# A minibinder against the helical face of an integrase domain

The binder covered a mostly helical surface of the N-terminal phage integrase SAM-like domain-containing protein from Enterococcus cecorum, where exposed hydrophobic side chains lay among serines, threonines and basic residues. It was a 66-residue minibinder that met this surface with a β-sheet and its connecting loops.

Target sequence: MNITNKEKTLFLEMVNNDNTNGSLNVNNFTVNQLIDIWLTIYQEQVKKSTYTCTSGIINRNIRNQLGDFEVNNLTPIIIQQAINHWASLYSYSRYMLIINYLNRMIELGIKLNLIAANPINNVIIPKNKEDIQVGNRIKYYSKKNYKFFLTPLNIQK

Starting binder: MKVDIQDGGFGVLFIFVTYDGKTYTFEKYSDQNYFRFVSSDDIDFQDDDDNAELFDSLDDVLDSVR

Co-folded model of the target and the binder:
């Protein structure tokens, strides 16, 4: 996969701006910095509303779990732990969305020579769970809109 | 009422409904038969799948806004 001129330019700008301090290099380049490059490119490709949604998903999930890691230190175990966390919170389709965004960012990291191989290739993706199939069980407005599931003052067991 | 549908990639559609000056955001995943409320100008992003507001159709989404 070839690096684009835009990707190379954004990477060099980030390195040069931080290198006025003389500290940024391939070995200390963080996942947060990789996300910044990816989102800057993405922002030019989509409407502002779409960017806001996607960046929000990335910020709440990928930055929170992985952002402070250096890209070259990402291992399958580190990625697996993040995936397991997301699978404990979200439906299959939602944690797969997050994993797919992460995969795009790691592929950019490979193009920038920040990491040699994609650690996602060595993880185990949790399978679609039956109890996450909300459409088959709850079709209206959410579980909490059914008062029978609350521990209400009048139905408490 | 104004509806804007954008491809978020990876099988998700972002659905933006503008009504009476407010914007409401929903998601639709291609492998699921429901729409999910996400946020509005007055309501922060709703991450919790167990408490998600779900709708069977786009018509139900639009009805929920007005």
């Amino acid at each position: 996969m070839n690096i684009t001129n835009k990707e190379k330019t954004l990477f060099l700008e980030m390195v040069n701006n931080d290198n006025t301090n003389g500290s940024l290099n391939v070995n200390n380049f963080t996942v947060n910095q990789l996300i910044d490059i990816w989102l800057t490119i993405y922002q030019e490709q989509v409407k502002k509303s779409t960017y806001t949604c996607t960046s929000g998903i990335i910020n709440r999930n990928i930055r929170n779990q992985l952002g402070d890691f250096e890209v070259n230190n990402l291992t399958p175990i580190i990625i697996q732990q993040a995936i397991n966390h997301w699978a404990s919170l979200y439906s299959y389709s939602r944690y797969m969305l997050i994993i797919n965004y992460l995969n795009r960012m790691i592929e950019l990291g490979i193009k920038l020579n920040l990491i040699a191989a994609n650690p996602i290739n060595n993880v185990i993706i949790p399978k679609n769970k039956e109890d996450i199939q909300v459409g088959n069980r709850i079709k209206y407005y959410s579980k909490k809109n059914y008062k029978f599931f609350l521990t209400p003052l009048n139905i408490q067991k | 009422m104004k509806v804007d549908i954008q491809d978020g990639g990876f099988g998700v559609l972002f659905i933006f409904v503008t009504y009476d000056g407010k914007t409401y955001t929903f998601e639709k995943y291609s492998d699921q038969n429901y729409f999910r409320f996400v946020s509005s100008d007055d309501i922060d992003f709703q991450d919790d799948d167990d408490n998600a507001e779900l709708f069977d159709s786009l018509d139900d989404v639009l009805d929920s806004v007005r």

All structures here were computed, and every verdict on binding is a prediction from the modeled interface rather than a measurement. Each design was made from, and compared with, the best one so far, called the parent sequence.

## The sheet and its flanking loops

The first design, F14→E/E53→W, ranked far worse. The binder's F14, on strand 2, had rested against target T50, C53 and I57, while its E53, on strand 5, only grazed target S142. The variant could not be placed reliably on the target. Putting a carboxylate on a largely nonpolar patch is the likelier cause, though the two changes were not separated.

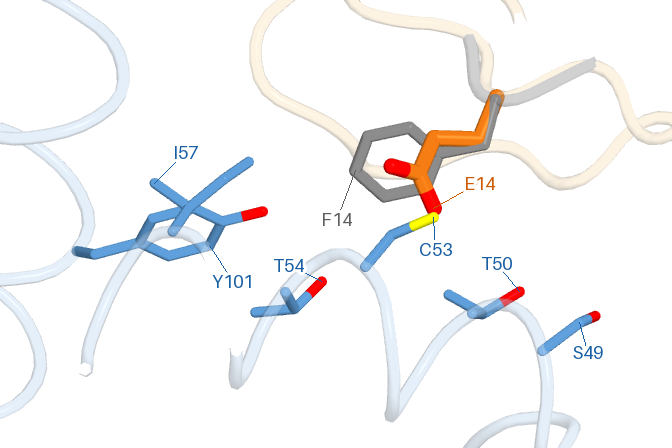
F14→E laid onto the parent's pose near target T50, C53 and I57, with the old side chain gray, the new one orange and target residues blue. These views use one predicted model apiece and draw its polar contacts as dashes; the description keeps to bonds found in a majority of the models.

With F16→Y, predicted binding was much weaker. Further along strand 2, the phenylalanine had packed against target S49 and C53, and the tyrosine version had no dependable pose. Only a hydroxyl was added, so the site may lack either room or a hydrogen-bond partner for it.

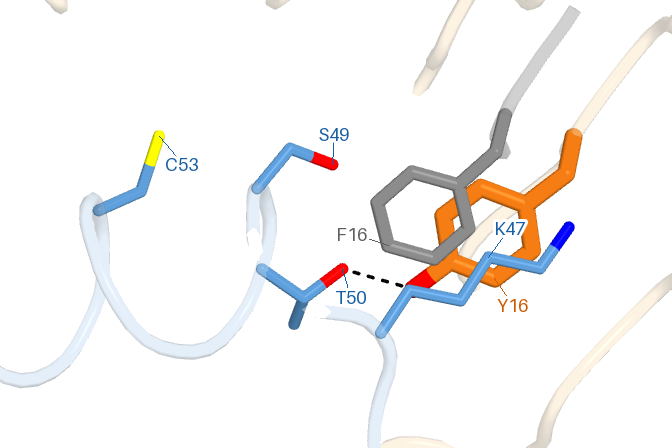
F16→Y beside target K47, S49, T50 and C53.

R36→Q/E53→L was strongly disfavored by the calculation. The binder's R36, on strand 4, had lain against target R94 despite their like charges, and E53 had hardly any contact to lose. Removing the repulsion might have seemed helpful, but no convincing complex formed. Lost arginine packing or an exposed leucine could each be responsible.

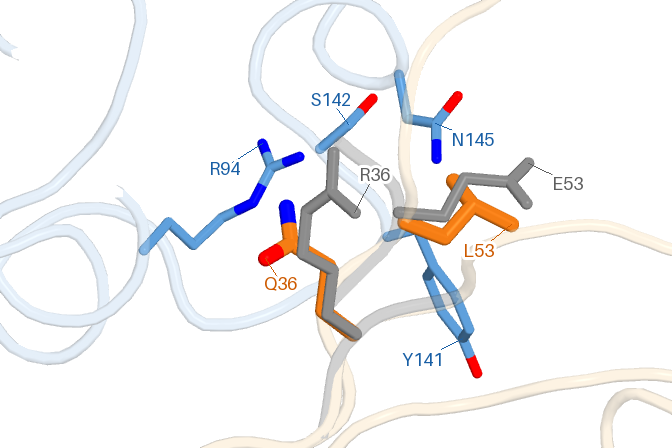
R36→Q/E53→L laid onto the parent's pose, with target R94, Y141, S142 and N145.

A52→Y/E53→D ranked worse. The binder's A52, in the loop before strand 5, had no stable contact with the target, and E53 merely brushed it. The variant's placement was uncertain, and these sparse contacts do not explain why.

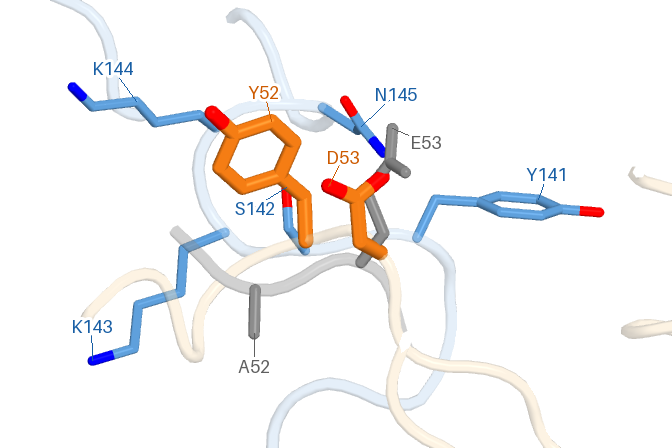
A52→Y/E53→D laid onto the parent's pose, near target Y141 through N145.

R36→H, made alone, was predicted to impair binding. Where the arginine had packed against target R94, the shorter histidine scarcely reached R94 or S91. The binder shifted and its E27 gained a salt bridge to R94, but its D47 lost one to the same arginine, and its D49 lost a hydrogen bond to the target's S91 backbone. R36 may therefore help hold this polar network in place.

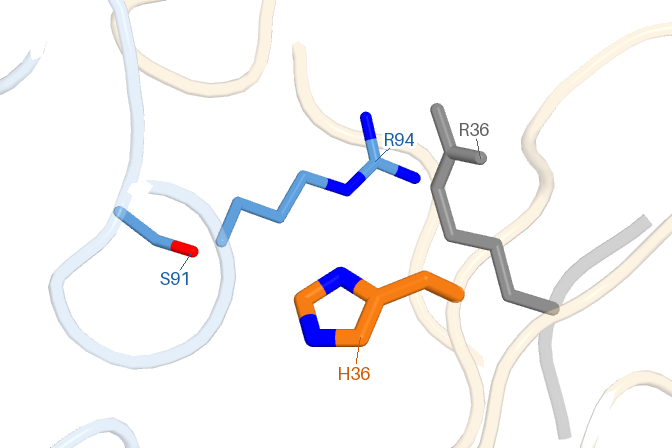
R36→H next to target S91 and R94.

Predicted binding was also weaker for Q32→I. This loop glutamine had hydrogen-bonded to target S93, whereas isoleucine made only glancing contact in a shifted pose. A hydrocarbon side chain cannot replace that bond, and apparently offered too little packing in exchange.

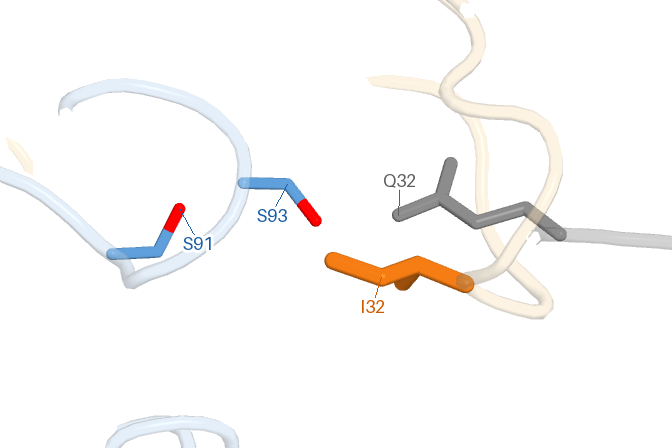
Q32→I near target S91 and S93.

F10→Y/N33→T ranked far below the parent sequence, which was still the starting binder. Its F10 reached from a loop to nestle among target L97, N100, Y101 and R104, while N33 had no lasting contact. The variant yielded no trustworthy pose. A hydroxyl may fit poorly in that enclosed site, but the threonine could also have disturbed its own loop.

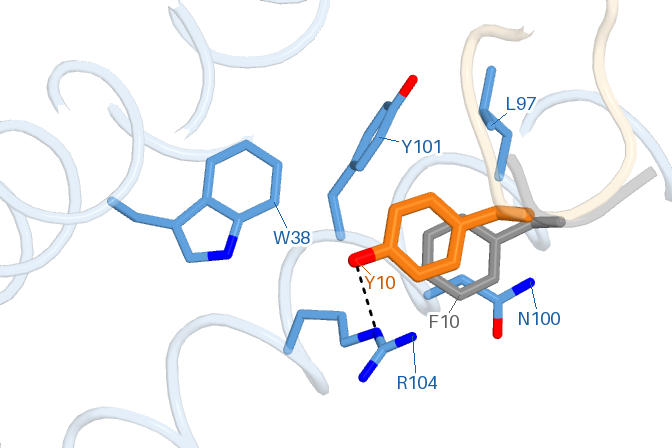
F10→Y among target W38, L97, N100, Y101 and R104.

## Around the target's R94

Y29→F was predicted to improve binding. Both rings, projecting from binder strand 3, packed against target S93, R94 and L97. The pose moved, and R94 gained a salt bridge with the binder's E27 while losing the one with D49. The E27 bridge had also appeared with R36→H, so it was no guarantee of improvement. More plausibly, the ring settled better without a hydroxyl to accommodate. This design became the parent sequence.

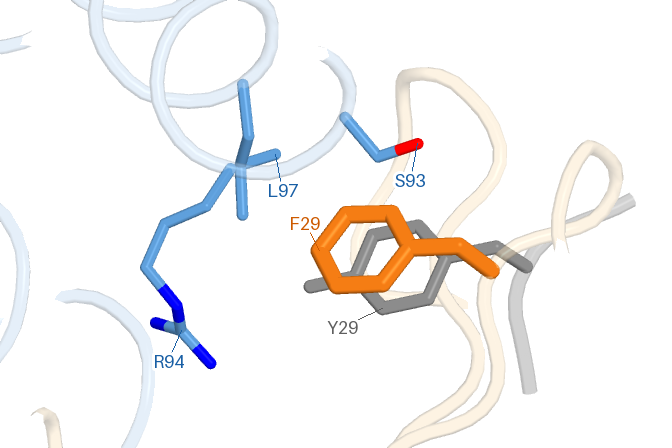
Y29→F against target S93, R94 and L97.

At the same position, F29→H was heavily disfavored. The phenyl ring's contacts with target S93, R94 and L97 gave way to an unresolved binding mode. Histidine is aromatic too, but smaller and more polar, and probably a poor partner for leucine and the aliphatic stem of arginine.

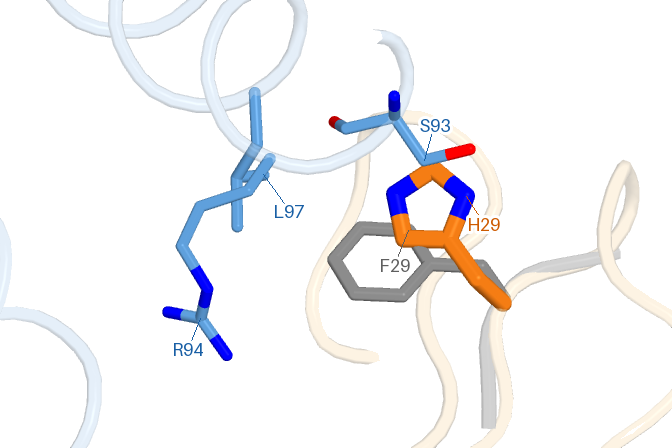
F29→H laid onto the parent's pose, with target S93, R94 and L97.

D47→Y ranked worse. This aspartate, in an acidic binder loop, had formed salt bridges with both R60 and R94 of the target. In a shifted pose, tyrosine packed against target R60 and Y90 but could supply neither charge pair. Between two arginines, negative charge seemed worth more than aromatic surface.

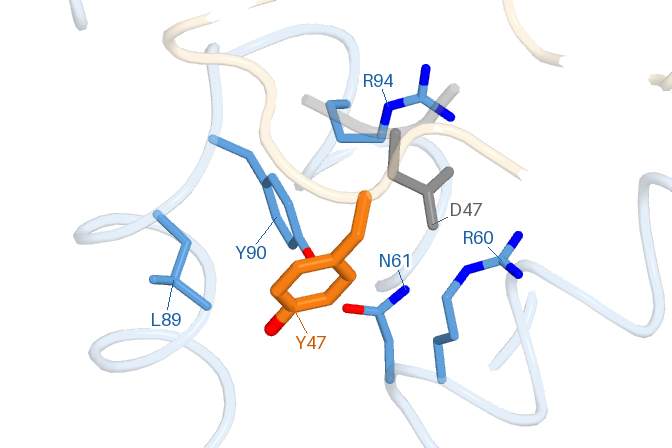
D47→Y among target R60, N61, Y90 and R94.

D49→E made predicted binding much stronger. In the parent sequence, this loop aspartate only hydrogen-bonded to the backbone of target S91. Glutamate kept that bond, added another to the serine side chain, packed against S91 and R94, and restored the salt bridge to R94. The binder also shifted so that its F45 met target C53. One extra methylene apparently let the carboxylate reach both partners at once. The new parent sequence carried Y29→F/D49→E.

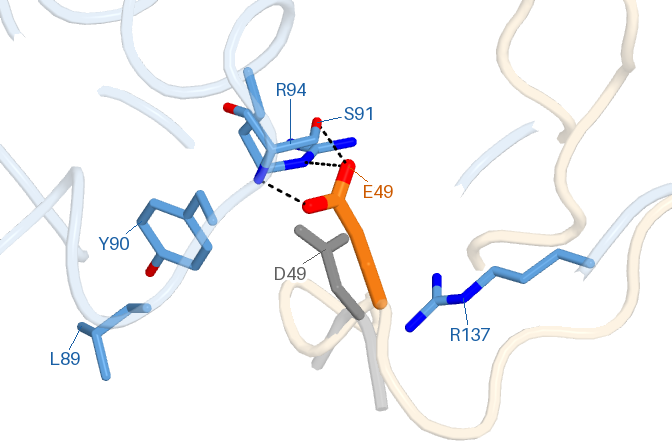
D49→E near target Y90, S91, R94 and R137.

The calculation strongly disfavored F29→W. Phenylalanine had fitted against target S93, R94 and L97, but with tryptophan the model settled on no reliable arrangement. The indole is probably too bulky for this space, and it also brings a polar NH.

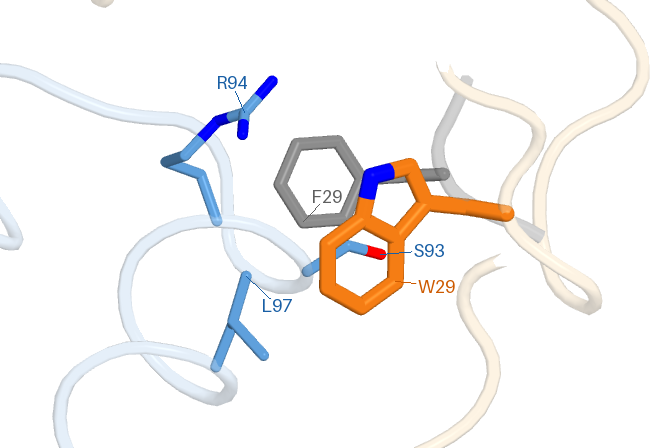
F29→W beside target S93, R94 and L97.

F29→E/D47→Q was predicted to impair binding severely. It removed both the ring lying on target S93, R94 and L97 and the carboxylate paired with target R60 and R94, and left the complex poorly defined. Either loss could account for this. The new glutamate, though near an arginine, evidently did not compensate.

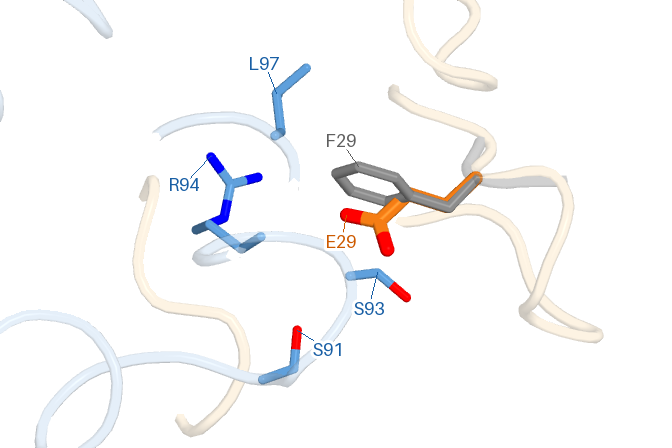
F29→E laid onto the parent's pose, with target S91, S93, R94 and L97.

Reversing a charge with E49→R ranked far worse. The glutamate had hydrogen-bonded to target S91 and paired with R94, and without it no credible pose emerged. Arginine would bring positive charge up to R94 and could not accept the same hydrogen bonds, which likely explains the drop.

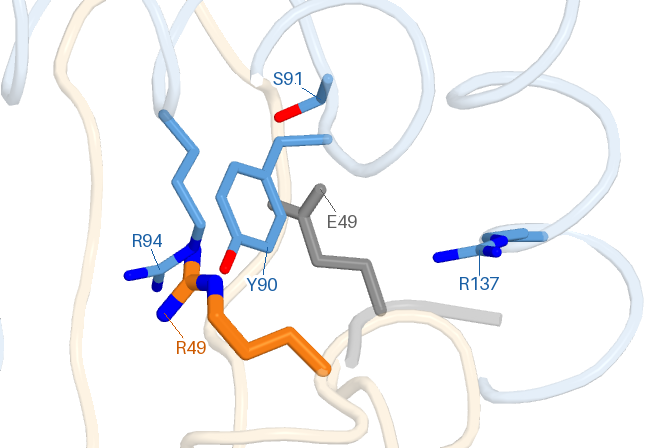
E49→R laid onto the parent's pose, near target Y90, S91, R94 and R137.

For F29→K, too, predicted binding fell sharply. The flat ring on target S93, R94 and L97 became a flexible, charged chain, and the binder's position could not be established. Repulsion from R94 may have contributed, but since glutamate, histidine and tryptophan variants also fared badly, the common need seems to be a nonpolar ring of the right size.

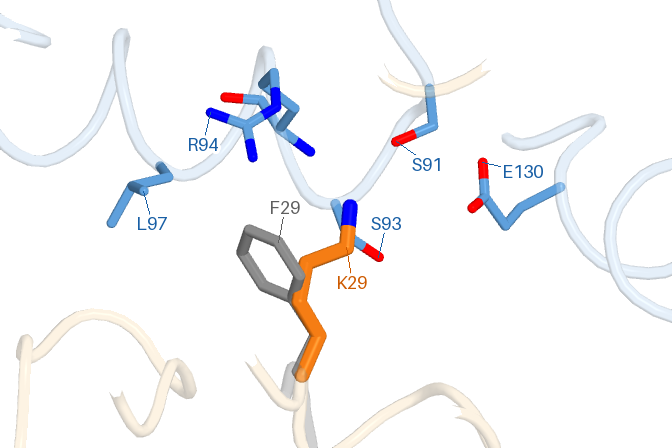
F29→K laid onto the parent's pose, with target S93, R94, L97 and E130.

## Strands 2 and 5

V12→L/L54→I was favored by the calculation. On binder strand 2, leucine packed against target L97, as valine had. On strand 5, L54 had made no steady contact, but in the shifted pose I54 packed against target R137 and K139 and formed backbone hydrogen bonds with I138 and Y140. Isoleucine's β-branching favors an extended backbone and may have helped this strand pair with the target loop. The larger leucine at position 12 could also have altered the seating, so neither change can take the credit alone. Both were kept.

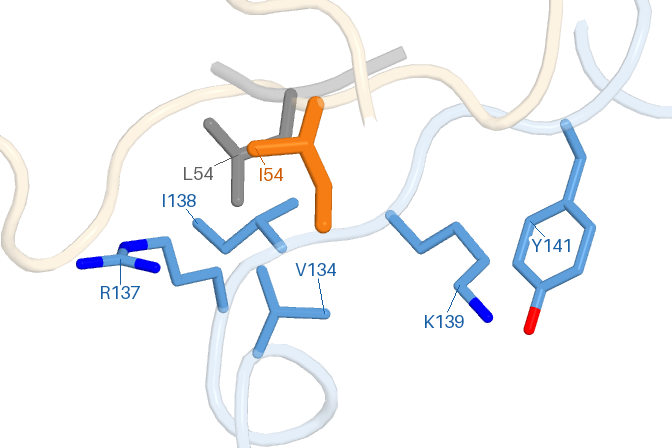
L54→I alongside target R137, I138, K139 and Y141.

## The interface as a whole

The best design carried V12→L/Y29→F/D49→E/L54→I. It ranked far better than the starting binder, and its interface was predicted with confidence.

Final binder: MKVDIQDGGFGLLFIFVTYDGKTYTFEKFSDQNYFRFVSSDDIDFQDDEDNAEIFDSLDDVLDSVR

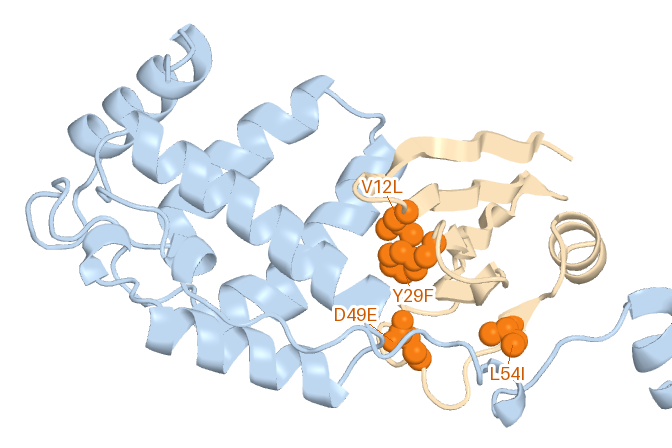
The final complex, with the target pale blue, the binder pale orange and the side chains that differ from the start as orange spheres.

The predictions favor a nonpolar center on the binder. F10, L12 and F29 gathered around target L97, while F14, F16 and F45 covered the helix bearing target C53. Plain phenylalanine was preferred to tyrosine at positions 16 and 29, and to every other residue tried at 29. The evidence for keeping F10 and F14 came only from paired changes.

Around that center, the calculation favors acids that reach the target's basic residues. Binder D47 paired with target R60, and E49 engaged both S91 and R94, where glutamate's length appeared to matter. Binder E27, D4 and D56 formed further salt bridges with target R94, K47 and K139, respectively, but were never varied. At the edge, the modeled interface included backbone pairing of binder A52 and I54 with the target's I138 to Y140 segment, which an extended strand should suit.

The predictions argue against charge, hydroxyls or extra bulk on the central rings, against a basic residue at binder position 49, and against giving up the acid at 47 or the polar glutamine at 32. They also favor keeping the binder's R36, since both designs that removed this apparent charge clash ranked worse.